# Mutating a nanobody against PMI1

The target was Protein PLASTID MOVEMENT IMPAIRED 1 (PMI1) from Arabidopsis thaliana.

Target sequence: LVRIGMQKLSCLLSVEVVAAQNLPASMNGLRLGVCVRKKETKDGAVQTMPCRVSQGSADFEETLFIKCHVYYSPANGKGSPAKFEARPFLFYLFAVDAKELEFGRHVVDLSELIQESVEKMNYEGARVRQWDMNWGLSGKAKGGELALKLGFQI

Starting nanobody, numbered sequentially along the chain: EVQLVESGGGLVQPGGSLRLSCAASGFTFSSRYWIGWVRRAPGKGEELVARISGSGDYTSYANSVAGRFTISADISKNTAYLQMNSLRVEDTAVYYCARDSPELYDFDYWGQGTLVTVSS

Folding the sequences together gives this model.
């Protein structure tokens, strides 16, 4: 694909994986991980080290970093704002020793985070580069949640 | 004949910096194998410090060191590095280089360790 008229922005996506919590008692003893990968390709993923569920919680306390690029069209003088090409990432909790279990999948588009940061700077004068996420889990983990902090650096 | 040889440990004052090296042989850095640093303080268990993919595009850090330590790799030298800045007394430990096999979710080969002492 050709990105005519677009510029390349080198980014570092940060994913602080805090915990999976409020998990059903049936999950105690499972070893869990959190995986982050590019949604558009199958090459490369990063995951946390395994963390065992104890008393309904797996406390990962690990930060993942992913180098990536985001293409964008710059703002023009006729009022068109900068437009960022989609850069979706897939996030999911998994059980190391029971890969058939599914707990839900979540997609975050880095381009939308960058766009939000730009808009908040323009309208409120605030730099926003960190987002606290608390995602509901599904399947065997229904009722639980996954706590993350997302950020980026340029 | 996989081998991992650490170097660069020593005595440093709090707030100081140190750079550890891990020379690998018997395999090459690739997308299949990651290199990690794990530390063991006296009377404590193993603690993950950092991991890096063979490409260098993916890294991971324990929250206790994120922002202070930087893992890197030089593929042409088959060597990984851990740059440790803003060192604290609680960073005192034996640091091991280990090969991370993500499909096994464990480290399969370990070096002998290098001692880092942070003391005033």

All structures and binding outcomes here were predicted by computer modelling, and none was measured.

## Aromatic side chains in CDR1 and CDR2

The first step put leucine in place of both Trp34 in the binder's CDR1 and Tyr58 in its CDR2, and the result was predicted to bind more weakly than the starting design. Trp34 had rested against target Val46, whereas Leu34 made no lasting contact. Tyr58 had covered target Gly44, Val46 and Ile66 and formed a hydrogen bond with the Gly44 backbone. Leu58 still reached Gly44 and Ile66 but lost Val46 and the hydrogen bond.

Leucine is smaller than either aromatic side chain, so the pair probably left Val46 poorly covered, although this step could not divide the blame between them. Neither mutation was kept.

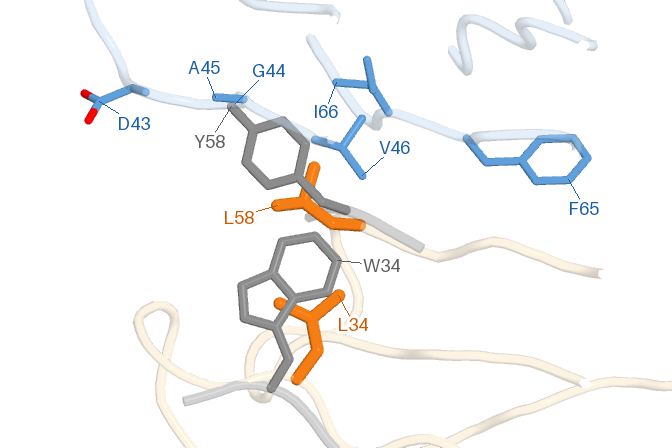
Leucine in place of binder Trp34 and Tyr58, with old side chains in gray, new ones in orange, and target residues, including Gly44, Val46 and Ile66, in blue. Dashes in these pictures mark polar contacts in a single prediction; some don't hold up in repeat predictions, and the text doesn't count them.

## CDR3 positions 103 and 106

With threonine in place of Glu103 and serine in place of Asp106, the nanobody was predicted to bind more tightly than the starting design. Neither position touched the target consistently, before or after. Elsewhere, binder Asp57 settled against target Lys67, but that contact had also appeared in the first step, so it explained little. Exchanging two acidic side chains for small neutral ones may have changed the loop's shape or electrostatics. This became the best design so far, and both mutations were carried forward.

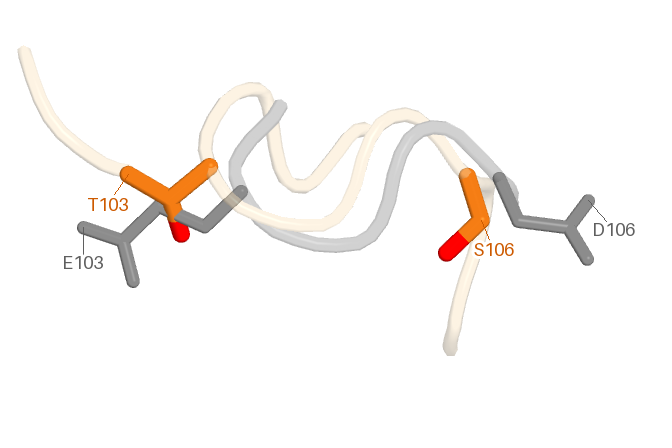
Threonine in place of binder Glu103 and serine in place of Asp106, with no target residue close enough to be drawn.

The next step put glutamate back in place of Thr103 and alanine in place of Ser106, leaving predicted binding about the same as for the best design so far. Both positions again lacked a regular partner on the target. This variant differed from the start only at position 106, which suggested that the earlier gain had come mainly from removing Asp106 and that the serine hydroxyl was dispensable. Thr103 and Ser106 stayed.

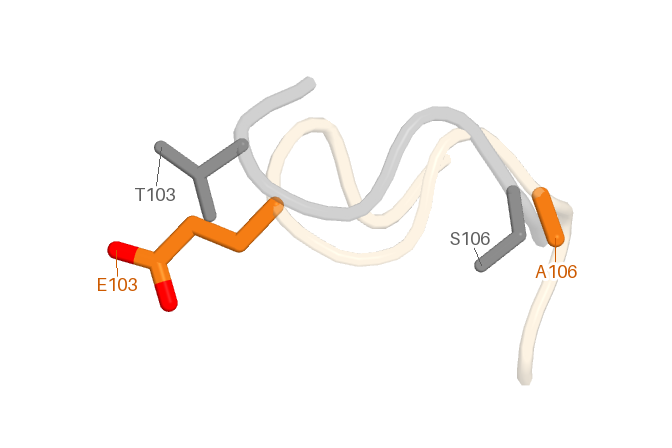
Glutamate in place of binder Thr103 and alanine in place of Ser106, with no target residue near enough to show.

Tyrosine in place of Thr103 also made no appreciable difference to predicted binding. The ring found no stable contact, though the interface shifted around it. Binder Tyr58, Asn63 and Tyr105 gained hydrogen bonds, while Trp34, Asp57 and Phe107 lost packing against the target, and these changes may have cancelled out. Position 103 appeared to accept small, acidic and aromatic side chains alike, and threonine was retained.

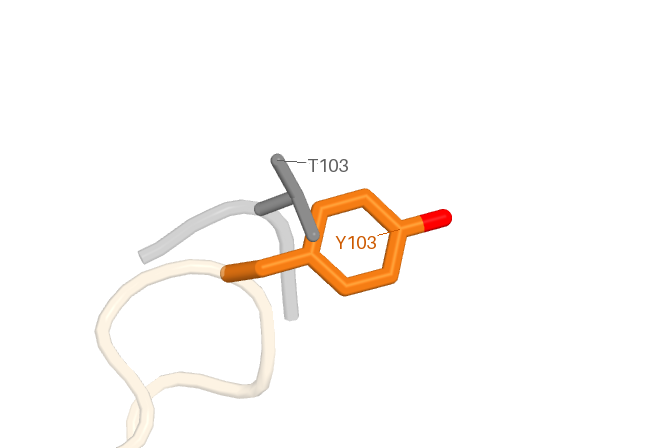
Tyrosine in place of binder Thr103, with no target residue within drawing distance.

## CDR2 beside target Val46 and Ile66

Leucine in place of Tyr58, this time alone, was predicted to bind more weakly than the best design so far, though with some doubt. Tyrosine had lain against target Val46 and Ile66. Leucine kept both and added Gly44, so the contacts did not account for the likely loss. One possibility was that a broad, flat ring fitted this hydrophobic patch more closely than a branched side chain could. Tyr58 remained.

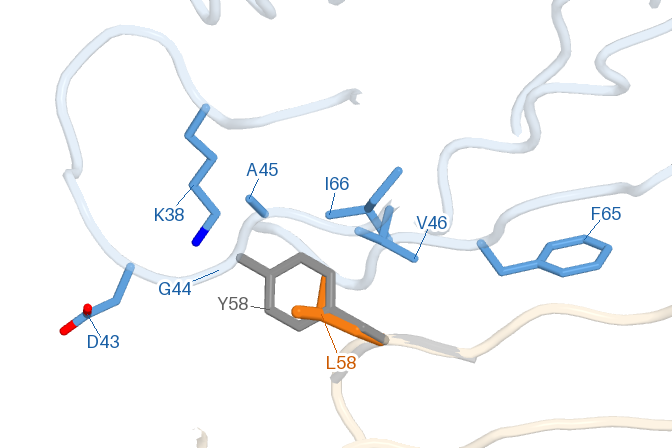
Leucine in place of binder Tyr58, among target residues including Gly44, Val46 and Ile66.

## CDR1, and CDR3 beside target Gln47

Isoleucine in place of Phe29, together with glutamine in place of Pro102, gave a nanobody predicted to bind more tightly than the best design so far. Position 29 in CDR1 had no sustained target contact with either residue. In CDR3, Pro102 had only grazed target Gln47, whereas Gln102 formed a hydrogen bond with it.

Glutamine has a flexible side chain whose amide can both donate and accept hydrogen bonds, which suits a partner like Gln47. That made it the more obvious source of the gain, although the paired change could not establish this. Both mutations were carried forward.

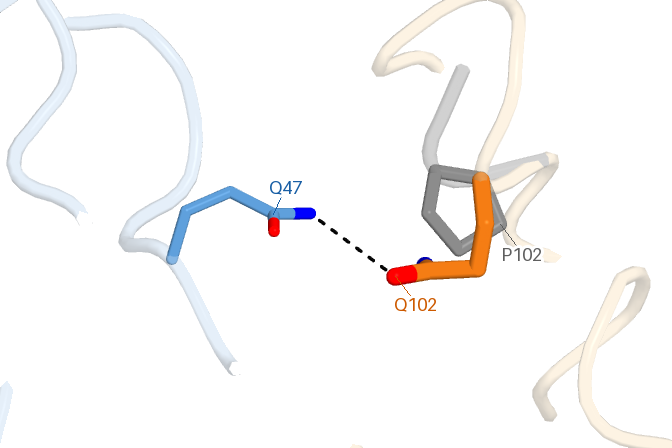
Glutamine in place of binder Pro102, next to target Gln47.

## CDR2 and framework along the target strand

With tyrosine in place of Asp57, the design was predicted to bind more weakly than the best design so far. Both residues lay against target Lys67 and shared a hydrogen bond with it, backbone to backbone. Such a bond does not directly involve the side chain, so its survival said little about how well the ring fitted. The contacts left the loss unexplained, and Asp57 was kept.

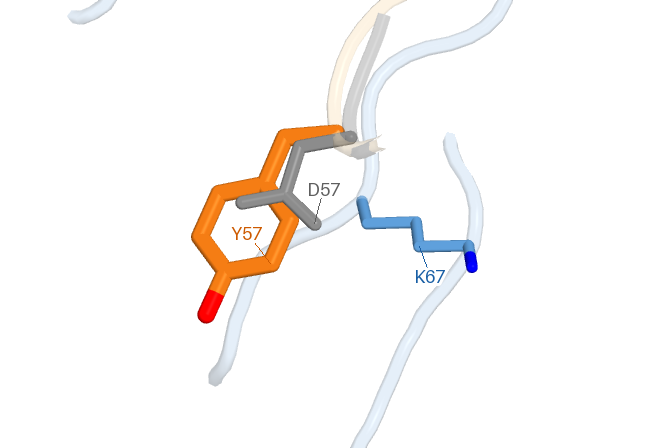
Tyrosine in place of binder Asp57, beside target Lys67.

Lysine in place of framework Ala66 left predicted binding essentially unchanged. Alanine had only brushed target Thr63. The longer lysine formed a salt bridge with target Glu16, hydrogen-bonded to Thr63, and lay along Thr63 and Phe65. However, binder Tyr58 lost its contact with target Ala45, and binder Tyr105 lost both its hydrogen bond and its packing with target Lys99. Those losses, or the cost of immobilizing a lysine and stripping away its water, may have offset the new contacts. Ala66 stayed.

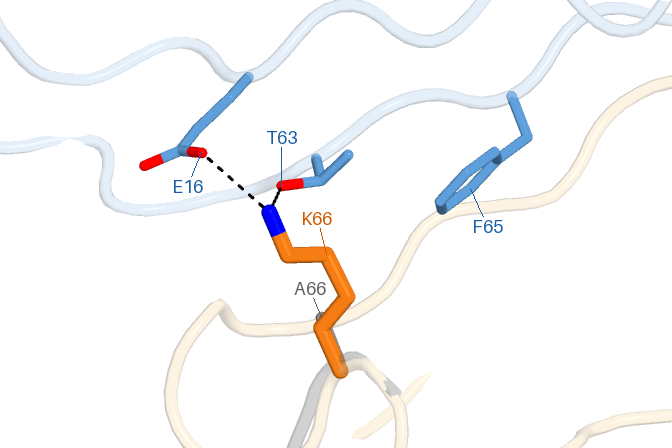
Lysine in place of binder Ala66, with target Glu16, Thr63 and Phe65.

## CDR3 facing target Gln47 and Met49

Putting proline back in place of Gln102 produced a variant predicted to bind more weakly than the best design so far. The hydrogen bond to target Gln47 dwindled to a faint touch, and binder Tyr105 lost its hydrogen bond to target Lys99. Because Ile29 was still present, this step isolated position 102 and showed that glutamine contributed in this version of the loop. Gln102 was retained.

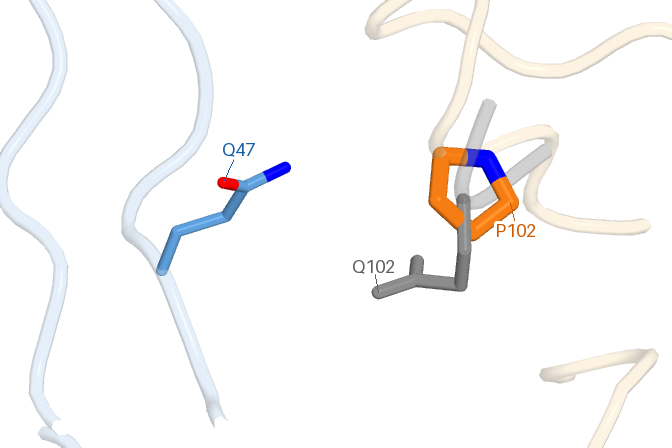
Proline in place of binder Gln102, next to target Gln47.

Predicted binding held level with tyrosine in place of Asp100. Aspartate had scarcely reached target Met49, while tyrosine nestled against it. An aromatic ring is generally a good partner for methionine's nonpolar, sulfur-containing side chain, but the added contact brought no clear benefit here, and the mutation was not adopted at this step.

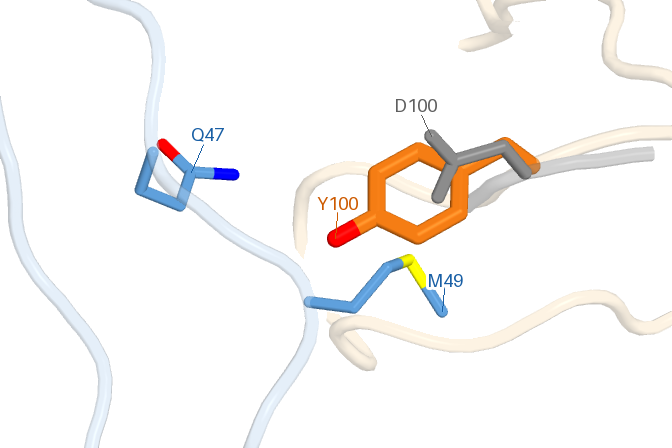
Tyrosine in place of binder Asp100, near target Gln47 and Met49.

When tyrosine in place of Asp100 was combined with glutamate in place of Leu104, the nanobody was predicted to bind more tightly than the best design so far. Tyr100 again rested on target Met49, and neither residue at position 104 held a target contact.

Comparison with the previous step pointed to Glu104 as the deciding difference, although it was never tried without Tyr100. The contacts did not show why it helped. It may have suited a water-facing position better than leucine, or made up for the charge removed at position 100. Both mutations entered the best design so far.

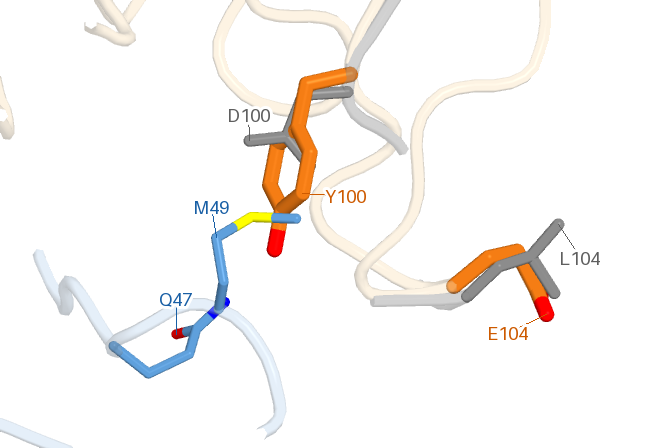
Tyrosine in place of binder Asp100 and glutamate in place of Leu104, with target Gln47 and Met49.

## CDR2 near target Lys38 and Lys67

A variant with lysine in place of Asp57 was predicted to bind about as tightly as the best design so far. It preserved the backbone hydrogen bond and packing with target Lys67, while bringing a positive charge close to target Lys38. Since reversing the charge was tolerated, the earlier result with tyrosine was unlikely to reflect loss of the acid alone. A rigid, bulky ring may have been harder to accommodate than a flexible chain. Asp57 stayed.

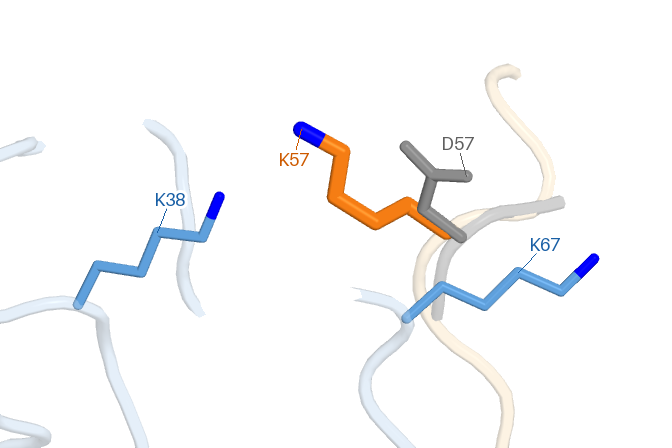
Lysine in place of binder Asp57, near target Lys38 and Lys67.

## CDR3 with its neighbouring loops

Proline in place of both Gly54 and Gln102, along with serine in place of Thr103, brought no real change in predicted binding. Positions 54 and 103 had no persistent target contact in either design. Gln102 had by now been hydrogen-bonding to both target Gln47 and the Ala45 backbone, and proline kept only a light touch on Gln47. The accompanying mutations may have compensated, or the loop carrying Tyr100 and Glu104 may have depended less on glutamine. None of the three was kept.

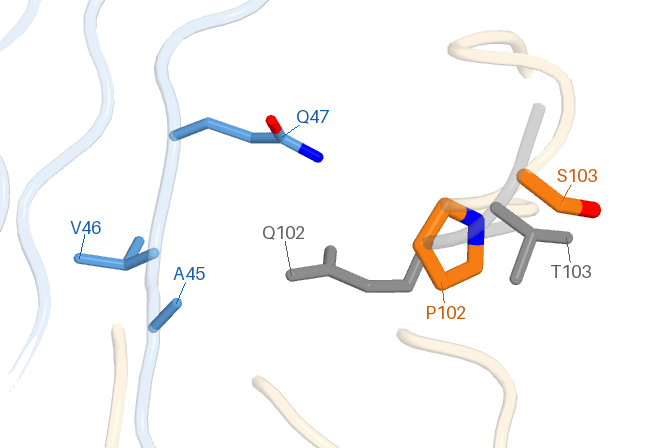
Proline in place of binder Gln102 and serine in place of Thr103, with target Ala45, Val46 and Gln47.

Asparagine in place of Arg32, proline in place of Gln102 and serine in place of Thr103 likewise matched the best design so far in predicted binding. Positions 32 and 103 did not engage the target before or after. Glutamine's hydrogen bonds were lost, but the backbone of Pro102 formed one with target Gln47, which may have made up part of the difference. Again, the value of Gln102 appeared to depend on the surrounding sequence. These mutations were not carried forward.

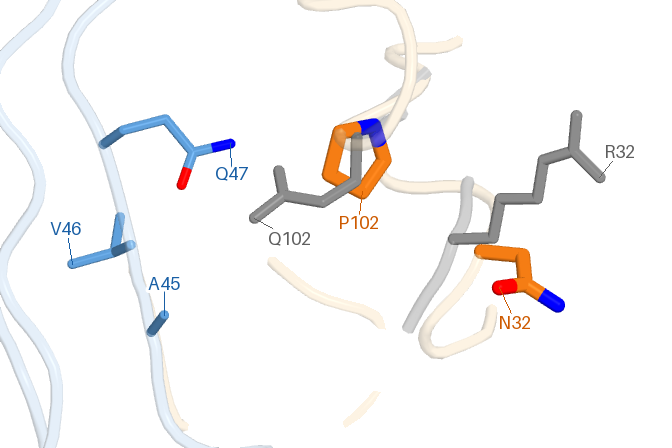
Proline in place of binder Gln102 and asparagine in place of Arg32, with target Ala45, Val46 and Gln47.

## The whole interface

The best design overall carried Ile29, Tyr100, Gln102, Thr103, Glu104 and Ser106. It was predicted to bind far more tightly than the starting nanobody, and its interface was modelled with confidence.

Final sequence: EVQLVESGGGLVQPGGSLRLSCAASGFTISSRYWIGWVRRAPGKGEELVARISGSGDYTSYANSVAGRFTISADISKNTAYLQMNSLRVEDTAVYYCARYSQTEYSFDYWGQGTLVTVSS

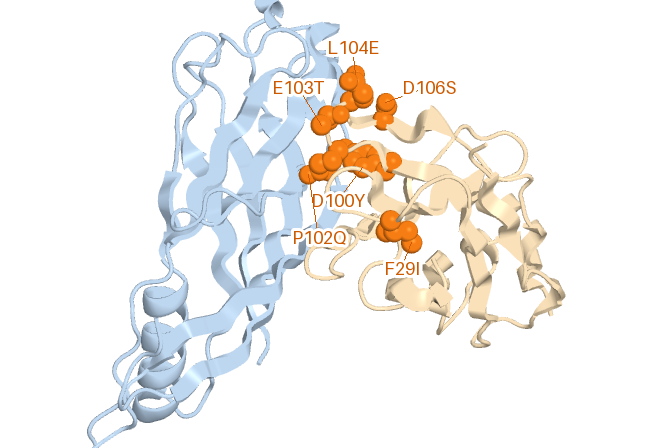
The final complex, with the target in pale blue, the binder in pale orange, and side chains that differ from the start as orange spheres.

The predictions favored a binder that paired its backbone with the target strand from Glu61 to Lys67, through binder Asp57, Thr59, Tyr61 and Asn63. Polar side chains supported this pairing: binder Arg51 formed a salt bridge with target Glu62, Ser60 hydrogen-bonded to the same residue, and Asn63 to target Glu16 and Thr63. Of these positions only 57 was varied, so the roles of the others rested on the modelled structure alone.

Nonpolar patches were covered mostly by aromatic side chains. Binder Trp34 and Tyr58 met target Val46, Tyr100 and Phe107 met target Met49, and Tyr105 lay against target Pro50, Phe94, Val96 and Lys99. Within CDR3, the predictions favored a small neutral residue at 106, glutamate at 104 alongside Tyr100, and, in at least one context, a hydrogen-bonding glutamine at 102, while position 103 was permissive. They argued against leucine at 34 and 58 together, probably against leucine at 58 alone, and against tyrosine at 57 or aspartate at 106.